# Designing a nanobody against a TusA family protein

An arginine projects from a helix beside an exposed strand on this target, a TusA family sulfurtransferase from *Endobacter medicaginis*. The binder was a 120-residue nanobody. All structures and binding outcomes here came from prediction, and none was measured.

Target sequence: MQRMDPLLDLTAERCPMTFVRVRLALDSLPAPATLHVRLRDPQAVGNVTRSATALGCTVSAAAPRDDGDAVLTIRKPISSRQTG

Starting nanobody: DVQLVESGGGLVQPGGSLRLSCAASGDTSSIKAMGWYRQAPGKQRELVATITSGGSTDYADSVKGRFTISRDNAKNTVYLQMNSLRPEDTAVYYCNAVVRITKYLSLRYWGQGTLVTVSS

Predicted starting complex, target first:
Amino acid sequence: MQRMDPLLDLTAERCPMTFVRVRLALDSLPAPATLHVRLRDPQAVGNVTRSATALGCTVSAAAPRDDGDAVLTIRKPISSRQTG
Amino acid sequence: DVQLVESGGGLVQPGGSLRLSCAASGDTSSIKAMGWYRQAPGKQRELVATITSGGSTDYADSVKGRFTISRDNAKNTVYLQMNSLRPEDTAVYYCNAVVRITKYLSLRYWGQGTLVTVSS
Repeated sequence: MQRMDPLLDLTAERCPMTFVRVRLALDSLPAPATLHVRLRDPQAVGNVTRSATALGCTVSAAAPRDDGDAVLTIRKPISSRQTG
Repeated sequence: DVQLVESGGGLVQPGGSLRLSCAASGDTSSIKAMGWYRQAPGKQRELVATITSGGSTDYADSVKGRFTISRDNAKNTVYLQMNSLRPEDTAVYYCNAVVRITKYLSLRYWGQGTLVTVSS
């Protein structure tokens, strides 16, 4: 059984480019999918969360890392809105 | 896509040795690093060792001096030589491969795991 998880490292980016790159990554993934996003800019956490939620994704955050970076987990739902 | 197949797990007595193998297939030219993680019952998956395509290695403190990661590029296979095994090394060992897609996006592939049990 093959398992794969994508990781998007945006620690060198600031708003609004963080949002742009999250959107591009989500668009490139099949549905459903889970995307992990690493961010350094504190404003980007709120902006990415709000933007991904507006696209219909769910977002959760891990506790802040020792280096201050945040990792968001973004879940892209099944595109036809069916159970499962 | 990249497929990973682990082998080499088993039951061994404390102080014994095992060698794990992980063969990668598919689009292996894009692999930037491979490594081993382990997960003991009731615990989080933890890094054991990594090796980059350039040959740089890194190890968890708990295994330094006892475990050695190596790579055979011709076979797209990484190995984990585990010596001086202890009961606390008991875990499912997972092979991992990292493929960089863009400057920002990486895909992390995982094998199914191979069980290592160290018990008298």

Numbering runs sequentially along each chain, without an antibody scheme. The nanobody's CDR3 loop lay along the target's strand, with binder residues 104, 106, 108 and 110 forming backbone hydrogen bonds to target residues Asp9, Leu7, Asp5 and Arg3, respectively. Each step changed the template, meaning the best nanobody so far, and was compared with it.

## Step 1

The changes were Y104Q and Y109D. The binder's Tyr104 had packed against the target's Leu10, Glu13 and Arg21, hydrogen bonding to the last two, while Tyr109 rested on target Met4. The variant was predicted to bind far worse, and no reliable complex emerged. Smaller polar side chains probably could not replace the rings' broad packing surfaces.

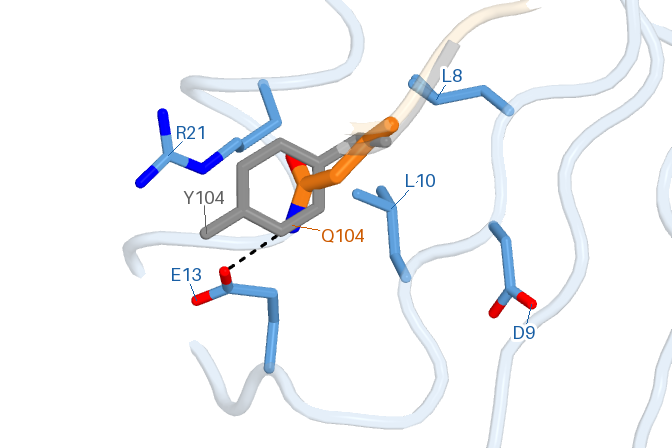
Binder change Y104Q near target Leu10, Glu13 and Arg21, with the old side chain gray, the new one orange and target residues blue. Here and below, any dashes link polar atoms that lie close in one sampled model; only those that persist from model to model count as bonds in the text.

## Step 2

Y104L and Y109F replaced the same tyrosines, beside target Arg21 and Met4, with hydrophobic residues. This was predicted to weaken binding greatly, leaving the pose uncertain. Phenylalanine preserved a ring at 109, so suspicion fell more on Leu104, which lacked both ring and hydroxyl.

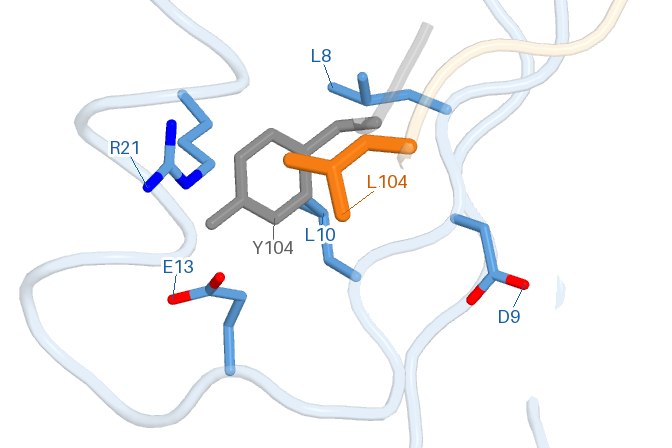
Y104L beside target Leu10, Glu13 and Arg21.

## Step 3

L107F, R108K and Y109W came together. The binder's Leu107 had touched target Met4 and Pro6, Arg108 had formed a salt bridge with target Asp5, and Tyr109 had also touched Met4. The design was predicted to bind much worse and had no dependable pose. Larger rings may have crowded Met4, though the lysine could also have contributed.

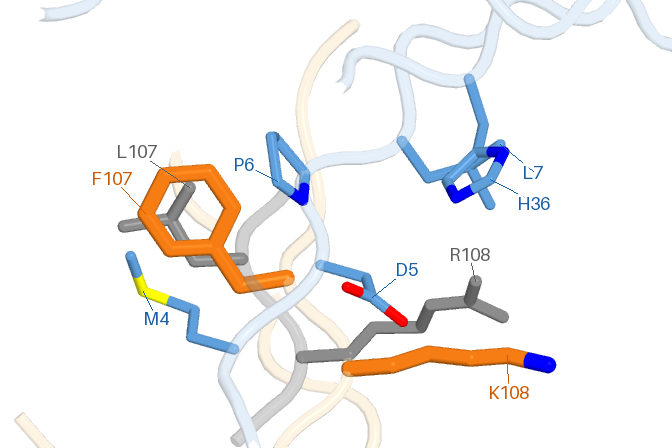
R108K and L107F with target Met4, Asp5, Pro6 and Leu7.

## Step 4

Y104F, S106F and L107T altered the tyrosine at target Glu13 and Arg21, the serine whose backbone paired with target Leu7, and the leucine over target Met4 and Pro6. Binding was predicted to weaken sharply, with no trustworthy placement of the nanobody. A missing hydroxyl, added bulk and reduced hydrophobic cover were all possible causes.

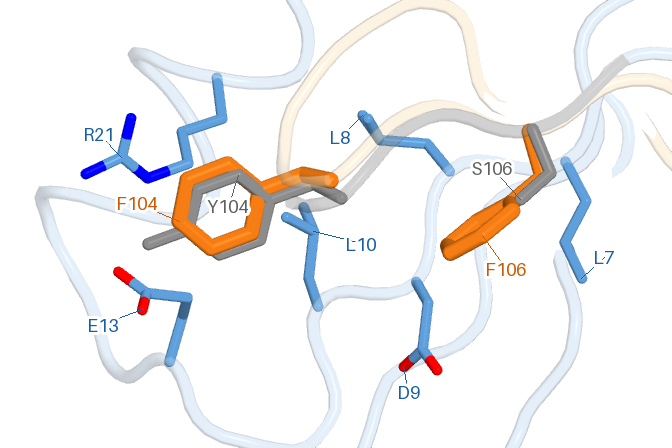
Y104F and S106F among target Leu7, Asp9, Glu13 and Arg21.

## Step 5

Next came I101L, L105G and S106L. The binder's Ile101 had no stable contact, Leu105 packed against target Leu8, and Ser106 paired with target Leu7. This variant was predicted to bind far worse, and its pose was unresolved. Glycine removes packing and loosens a backbone, which may have unsettled the paired strand.

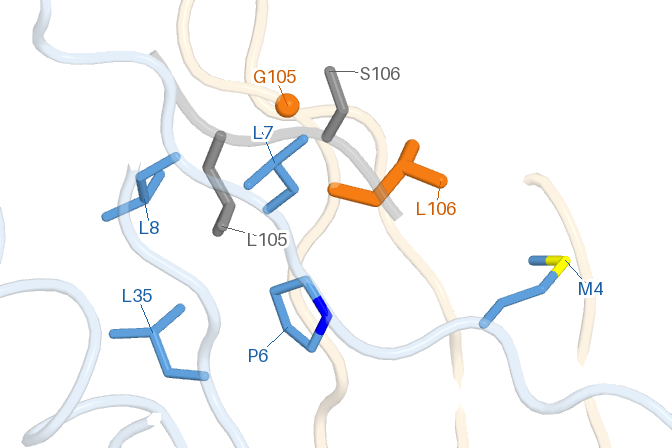
S106L and L105G near target Pro6, Leu7 and Leu8.

## Step 6

S106E and R108W replaced the serine opposite target Leu7 and the arginine bridging to target Asp5. The design was predicted to bind about as well as the template, which was kept.

Backbone pairing survived. Trp108 packed against the target's Leu7 and His36, while Glu106 touched Leu7 and formed a salt bridge with target Arg38. These gains may have been offset by lost packing on target Leu8 and Leu10 and by like charges: Glu106 near target Asp9, and binder Lys32 near Arg38.

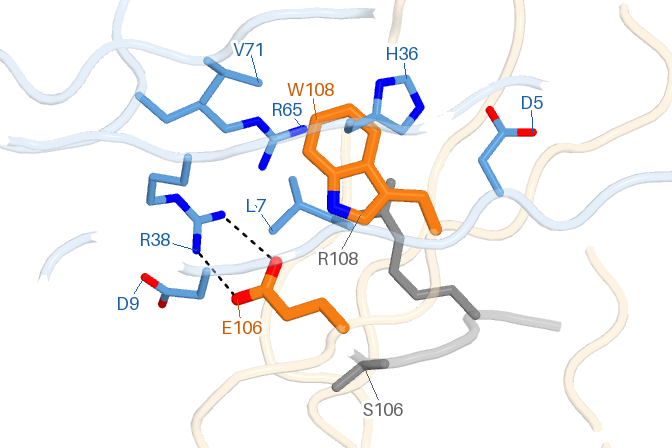
R108W and S106E with target Asp5, Leu7, Asp9, His36 and Arg38.

## Step 7

Y104T and S106D changed the binder residues whose backbones paired with target Asp9 and Leu7. The pair was predicted to weaken binding severely, and no convincing complex formed. Threonine was probably too short to span Glu13 and Arg21 as tyrosine had, and aspartate may have been repelled by Asp9.

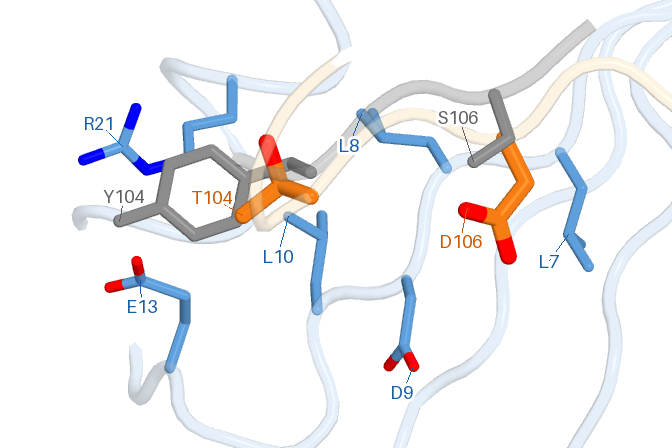
Y104T and S106D beside target Leu7, Asp9, Glu13 and Arg21.

## Step 8

S106P and Y109R replaced the serine paired with target Leu7 and the tyrosine on target Met4. The nanobody was predicted to bind much worse, without a reliable pose. Proline has no backbone NH to donate, so it plausibly interrupted strand pairing, although Arg109 may have shared responsibility.

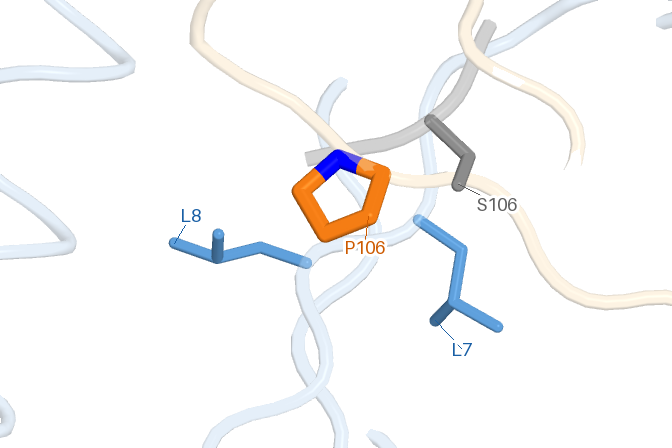
S106P next to target Leu7 and Leu8.

## Step 9

This step combined T102S, S106N and R108L. The binder's Thr102 had no lasting contact, Ser106 paired with target Leu7, and Arg108 bridged to target Asp5. The variant was predicted to bind better and became the template.

Asn106 and Leu108 kept their backbone bonds and both packed on Leu7, with Leu108 also reaching target His36. Ser102 stayed clear. Elsewhere, binder Lys32 gained a salt bridge to target Asp9, binder Asp58 met target Asp66, and Leu105 left target Leu8. Covering Leu7 may have outweighed the lost Asp5 salt bridge, but no change was tested alone.

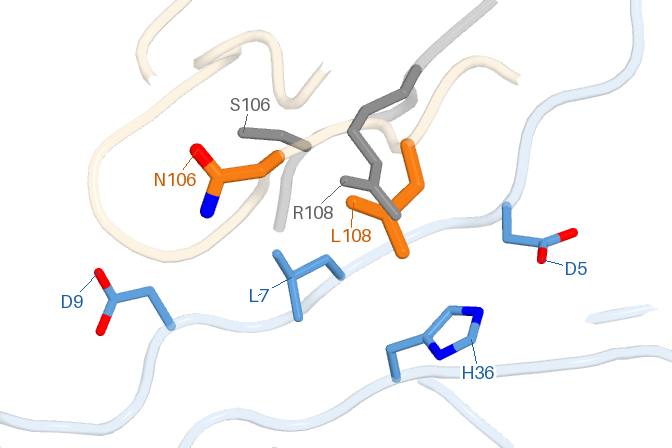
R108L and S106N with target Asp5, Leu7, Asp9 and His36.

## Step 10

Y104F and L105F changed the tyrosine hydrogen bonded to target Glu13 and Arg21 and the leucine now lying on target Pro6. They were predicted to weaken binding. Phe104 retained the packing and backbone pairing but lost the side-chain hydrogen bonds, while Phe105 packed against target Leu8. This suggested that the hydroxyl mattered, though the added bulk at 105 was another candidate.

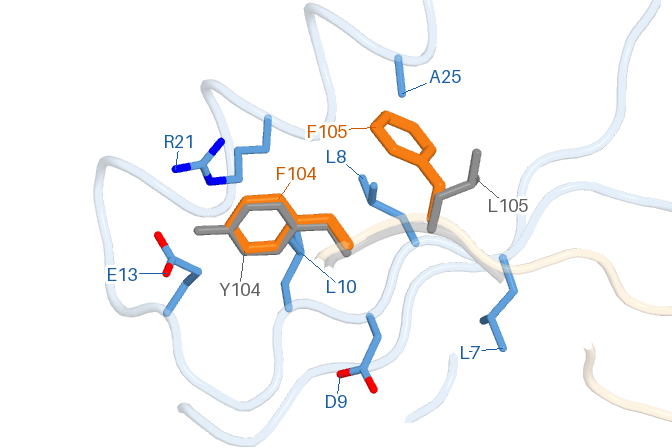
Y104F and L105F near target Leu8, Leu10, Glu13 and Arg21.

## Step 11

A33S and D58E lay in CDR1 and CDR2. The binder's Ala33 made no steady contact, and Asp58 pressed against the like-charged target Asp66. The design was predicted to bind far better, and both changes entered the template.

Glu58 packed on target Arg65 and Asp66, forming a salt bridge with the former and a hydrogen bond to the latter's backbone. Its extra reach probably explained the gain, since Ser33 made no lasting contact. The like charge of Asp66 remained close, and binder Lys32 lost its bridge to target Asp9.

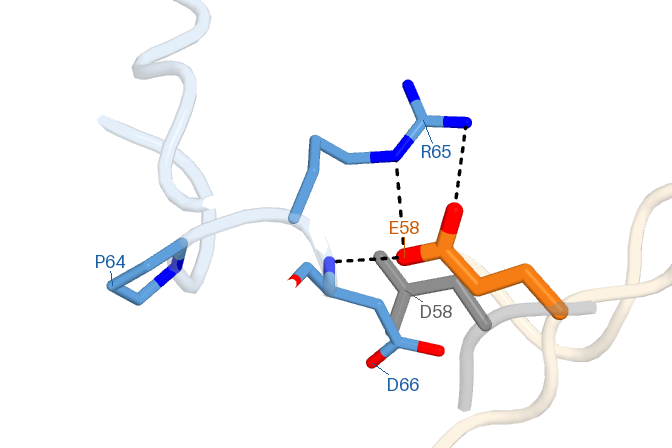
D58E beside target Pro64, Arg65 and Asp66.

## Step 12

K32S and Y59D replaced binder residues that only grazed target Asp9 and Asp66, respectively. Predicted binding was essentially unchanged, so the template stayed. Ser32 had no stable contact and Asp59 still only brushed Asp66, suggesting that both positions were peripheral.

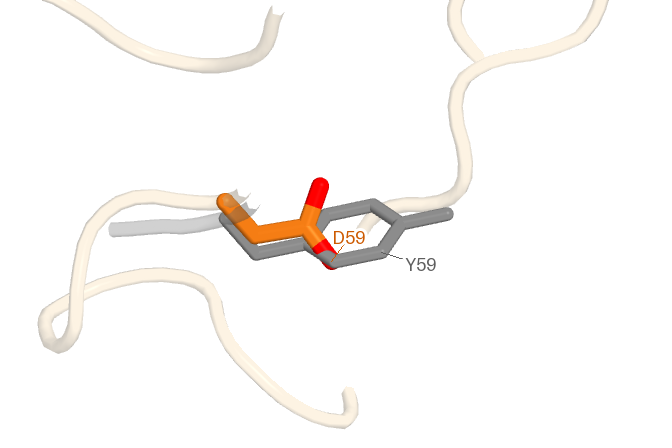
Y59D, with no target residue near enough to be drawn.

## Step 13

L105F, N106S and Y109P changed residues packed against the target's Pro6, Leu7 and Met4, respectively. The result was predicted to bind far worse. Phe105 reached target Leu8 and Ala25, Ser106 still paired with and packed on Leu7, and Pro109 touched Met4. These contacts did not explain the loss, although proline may have strained the strand.

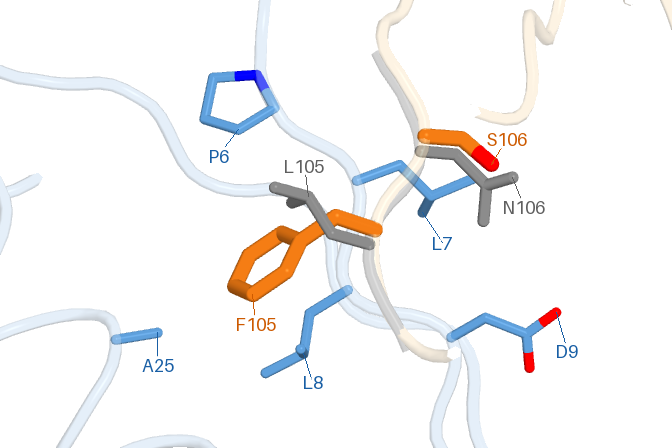
N106S and L105F with target Pro6, Leu7, Leu8 and Ala25.

## Step 14

E58H, Y104Q and Y109D replaced the glutamate at target Arg65 and the tyrosines at target Arg21 and Met4. They were predicted to weaken binding greatly, and the pose became uncertain. As in step 1, losing both rings was a likely cause, now compounded by removal of the charge facing Arg65.

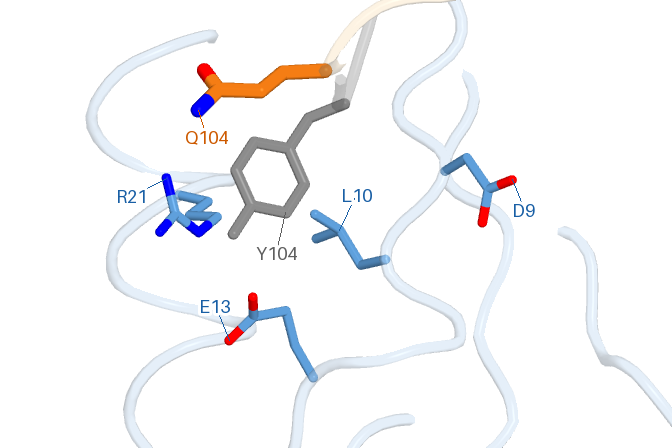
Y104Q near target Glu13 and Arg21, with the variant laid onto the template's pose.

## Step 15

L105A and L107A shortened binder leucines, the first packed on target Pro6 and the second lightly touching target Met4, Asp5 and Pro6. This nanobody was predicted to bind much worse, with no dependable complex. Despite their modest contacts, the leucines may have shielded the backbone pairing or supported the loop's shape.

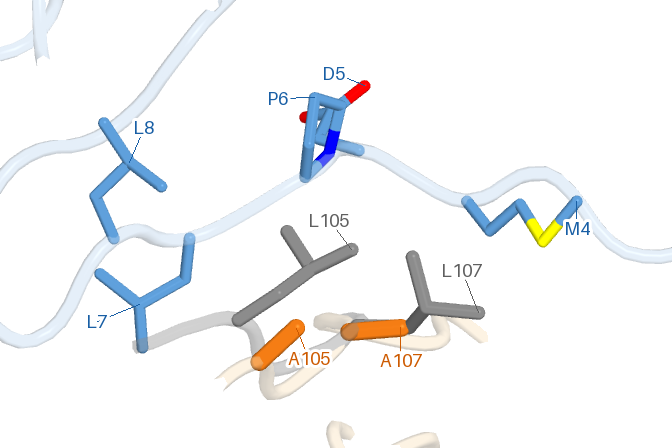
L107A and L105A along target Met4 to Leu8, with the variant superimposed on the template's pose.

## Step 16

E58D, Y104H and L108A changed the residues at target Arg65, at Glu13 and Arg21, and at Leu7 and His36, respectively. Binding was predicted to weaken sharply, and no pose was convincing. Every replacement was smaller, so lost reach and packing may have added up.

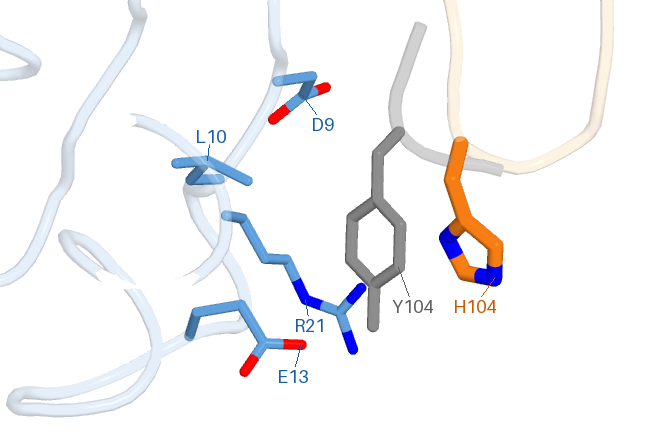
Y104H near target Glu13 and Arg21, with the variant placed on the template's pose.

## Step 17

Y104R and L108F replaced the tyrosine against target Glu13 and Arg21 and the leucine on target Leu7 and His36. The variant was predicted to bind far worse and lacked a reliable pose. Position 108 had accommodated tryptophan in step 6, so an arginine facing Arg21 seemed the likelier problem.

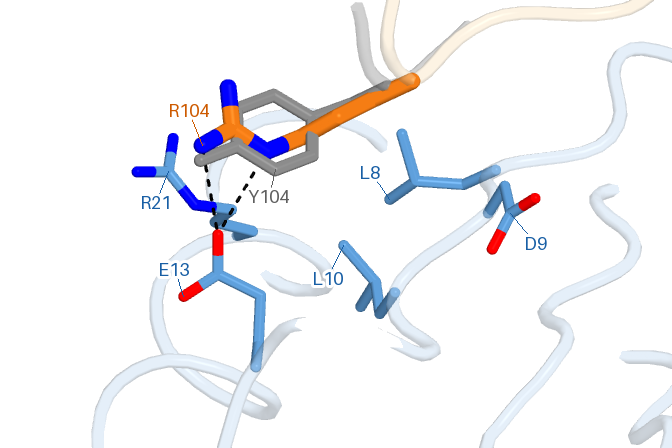
Y104R with target Leu10, Glu13 and Arg21.

## Step 18

E58D, R100Q and L108R came next. The binder's Glu58 had bridged to target Arg65, Arg100 had no steady contact, and Leu108 covered target Leu7 and His36. Together the changes were predicted to weaken binding greatly.

Neither Asp58 nor Gln100 held a contact. Arg108 regained the salt bridge to target Asp5 and touched Leu7, but not His36. Binder Leu47 left Arg65, Asn106 stopped packing on Leu7, and Leu105 shifted from target Pro6 to Leu8. The restored bridge apparently could not repay the losses around Arg65 and Leu7.

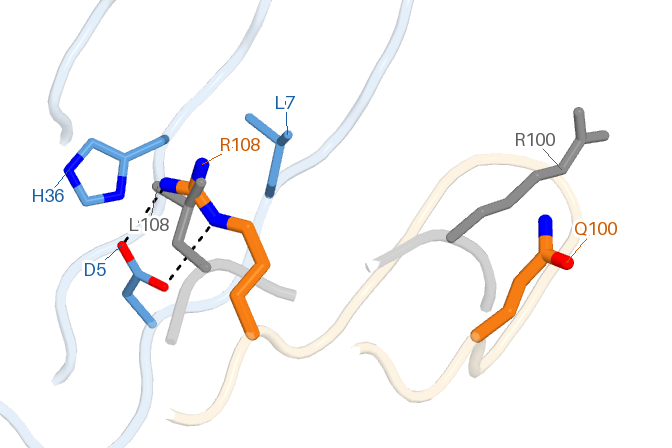
L108R and R100Q, with target Asp5, Leu7 and His36.

## Step 19

I101L and N106L changed an isoleucine with no stable contact and the asparagine lying on target Leu7. The design was predicted to bind better and became the template.

Leu106 kept the backbone pairing and packed on target Leu7 and Asp9, while Leu101 stayed off the target. Binder Arg100 gained a salt bridge to Asp9, and Leu105 left target Pro6. Better cover of Leu7 and the new bridge plausibly helped. Both leucines had appeared in step 5, which pointed to Gly105 as the trouble there, although the templates differed.

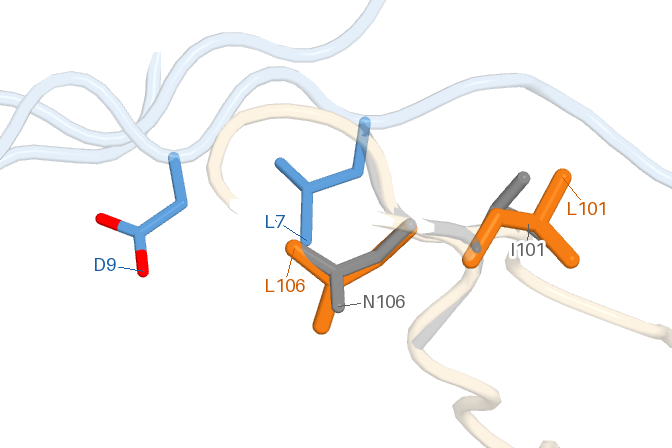
N106L and I101L, with target Leu7 and Asp9.

## What the target wants

The best design, from step 19, carried A33S, D58E, I101L, T102S, S106L and R108L. It was predicted to bind far better than the starting nanobody, with a confidently modelled interface.

Final nanobody: DVQLVESGGGLVQPGGSLRLSCAASGDTSSIKSMGWYRQAPGKQRELVATITSGGSTEYADSVKGRFTISRDNAKNTVYLQMNSLRPEDTAVYYCNAVVRLSKYLLLLYWGQGTLVTVSS

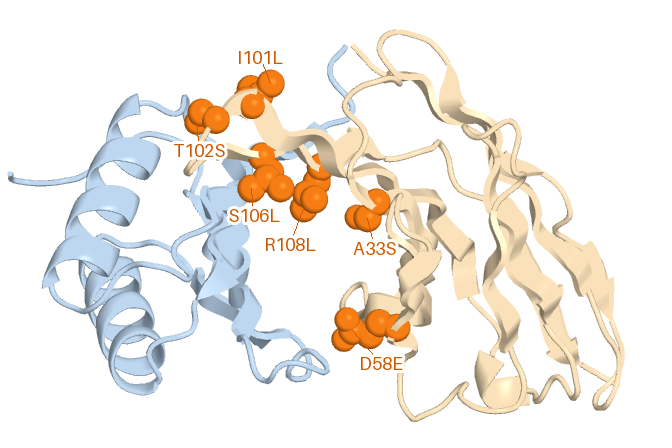
The final complex, with the target pale blue, the binder pale orange and side chains that differ from the start as orange spheres.

The predictions favored a binder strand pairing with the target's backbone from Arg3 to Asp9, through Trp110, Leu108, Leu106 and Tyr104. Tyrosine suited 104, its ring packing on target Leu10, Glu13 and Arg21 and its hydroxyl bonding to the charged pair. Every variant replacing it was predicted to bind worse, though always with other changes present.

Leucines at binder 106 and 108 were favored over target Leu7 and His36, with Leu107 and Tyr109 covering target Met4. Among charged contacts, the predictions favored a glutamate at 58, long enough to reach target Arg65 alongside binder Leu47, and the best design also paired Arg100 with target Asp9.

On the evidence of these combined changes, the predictions argued against proline in the paired strand, glycine, alanine or phenylalanine at 105, trimming Leu107, replacing Tyr109 and shortening Glu58.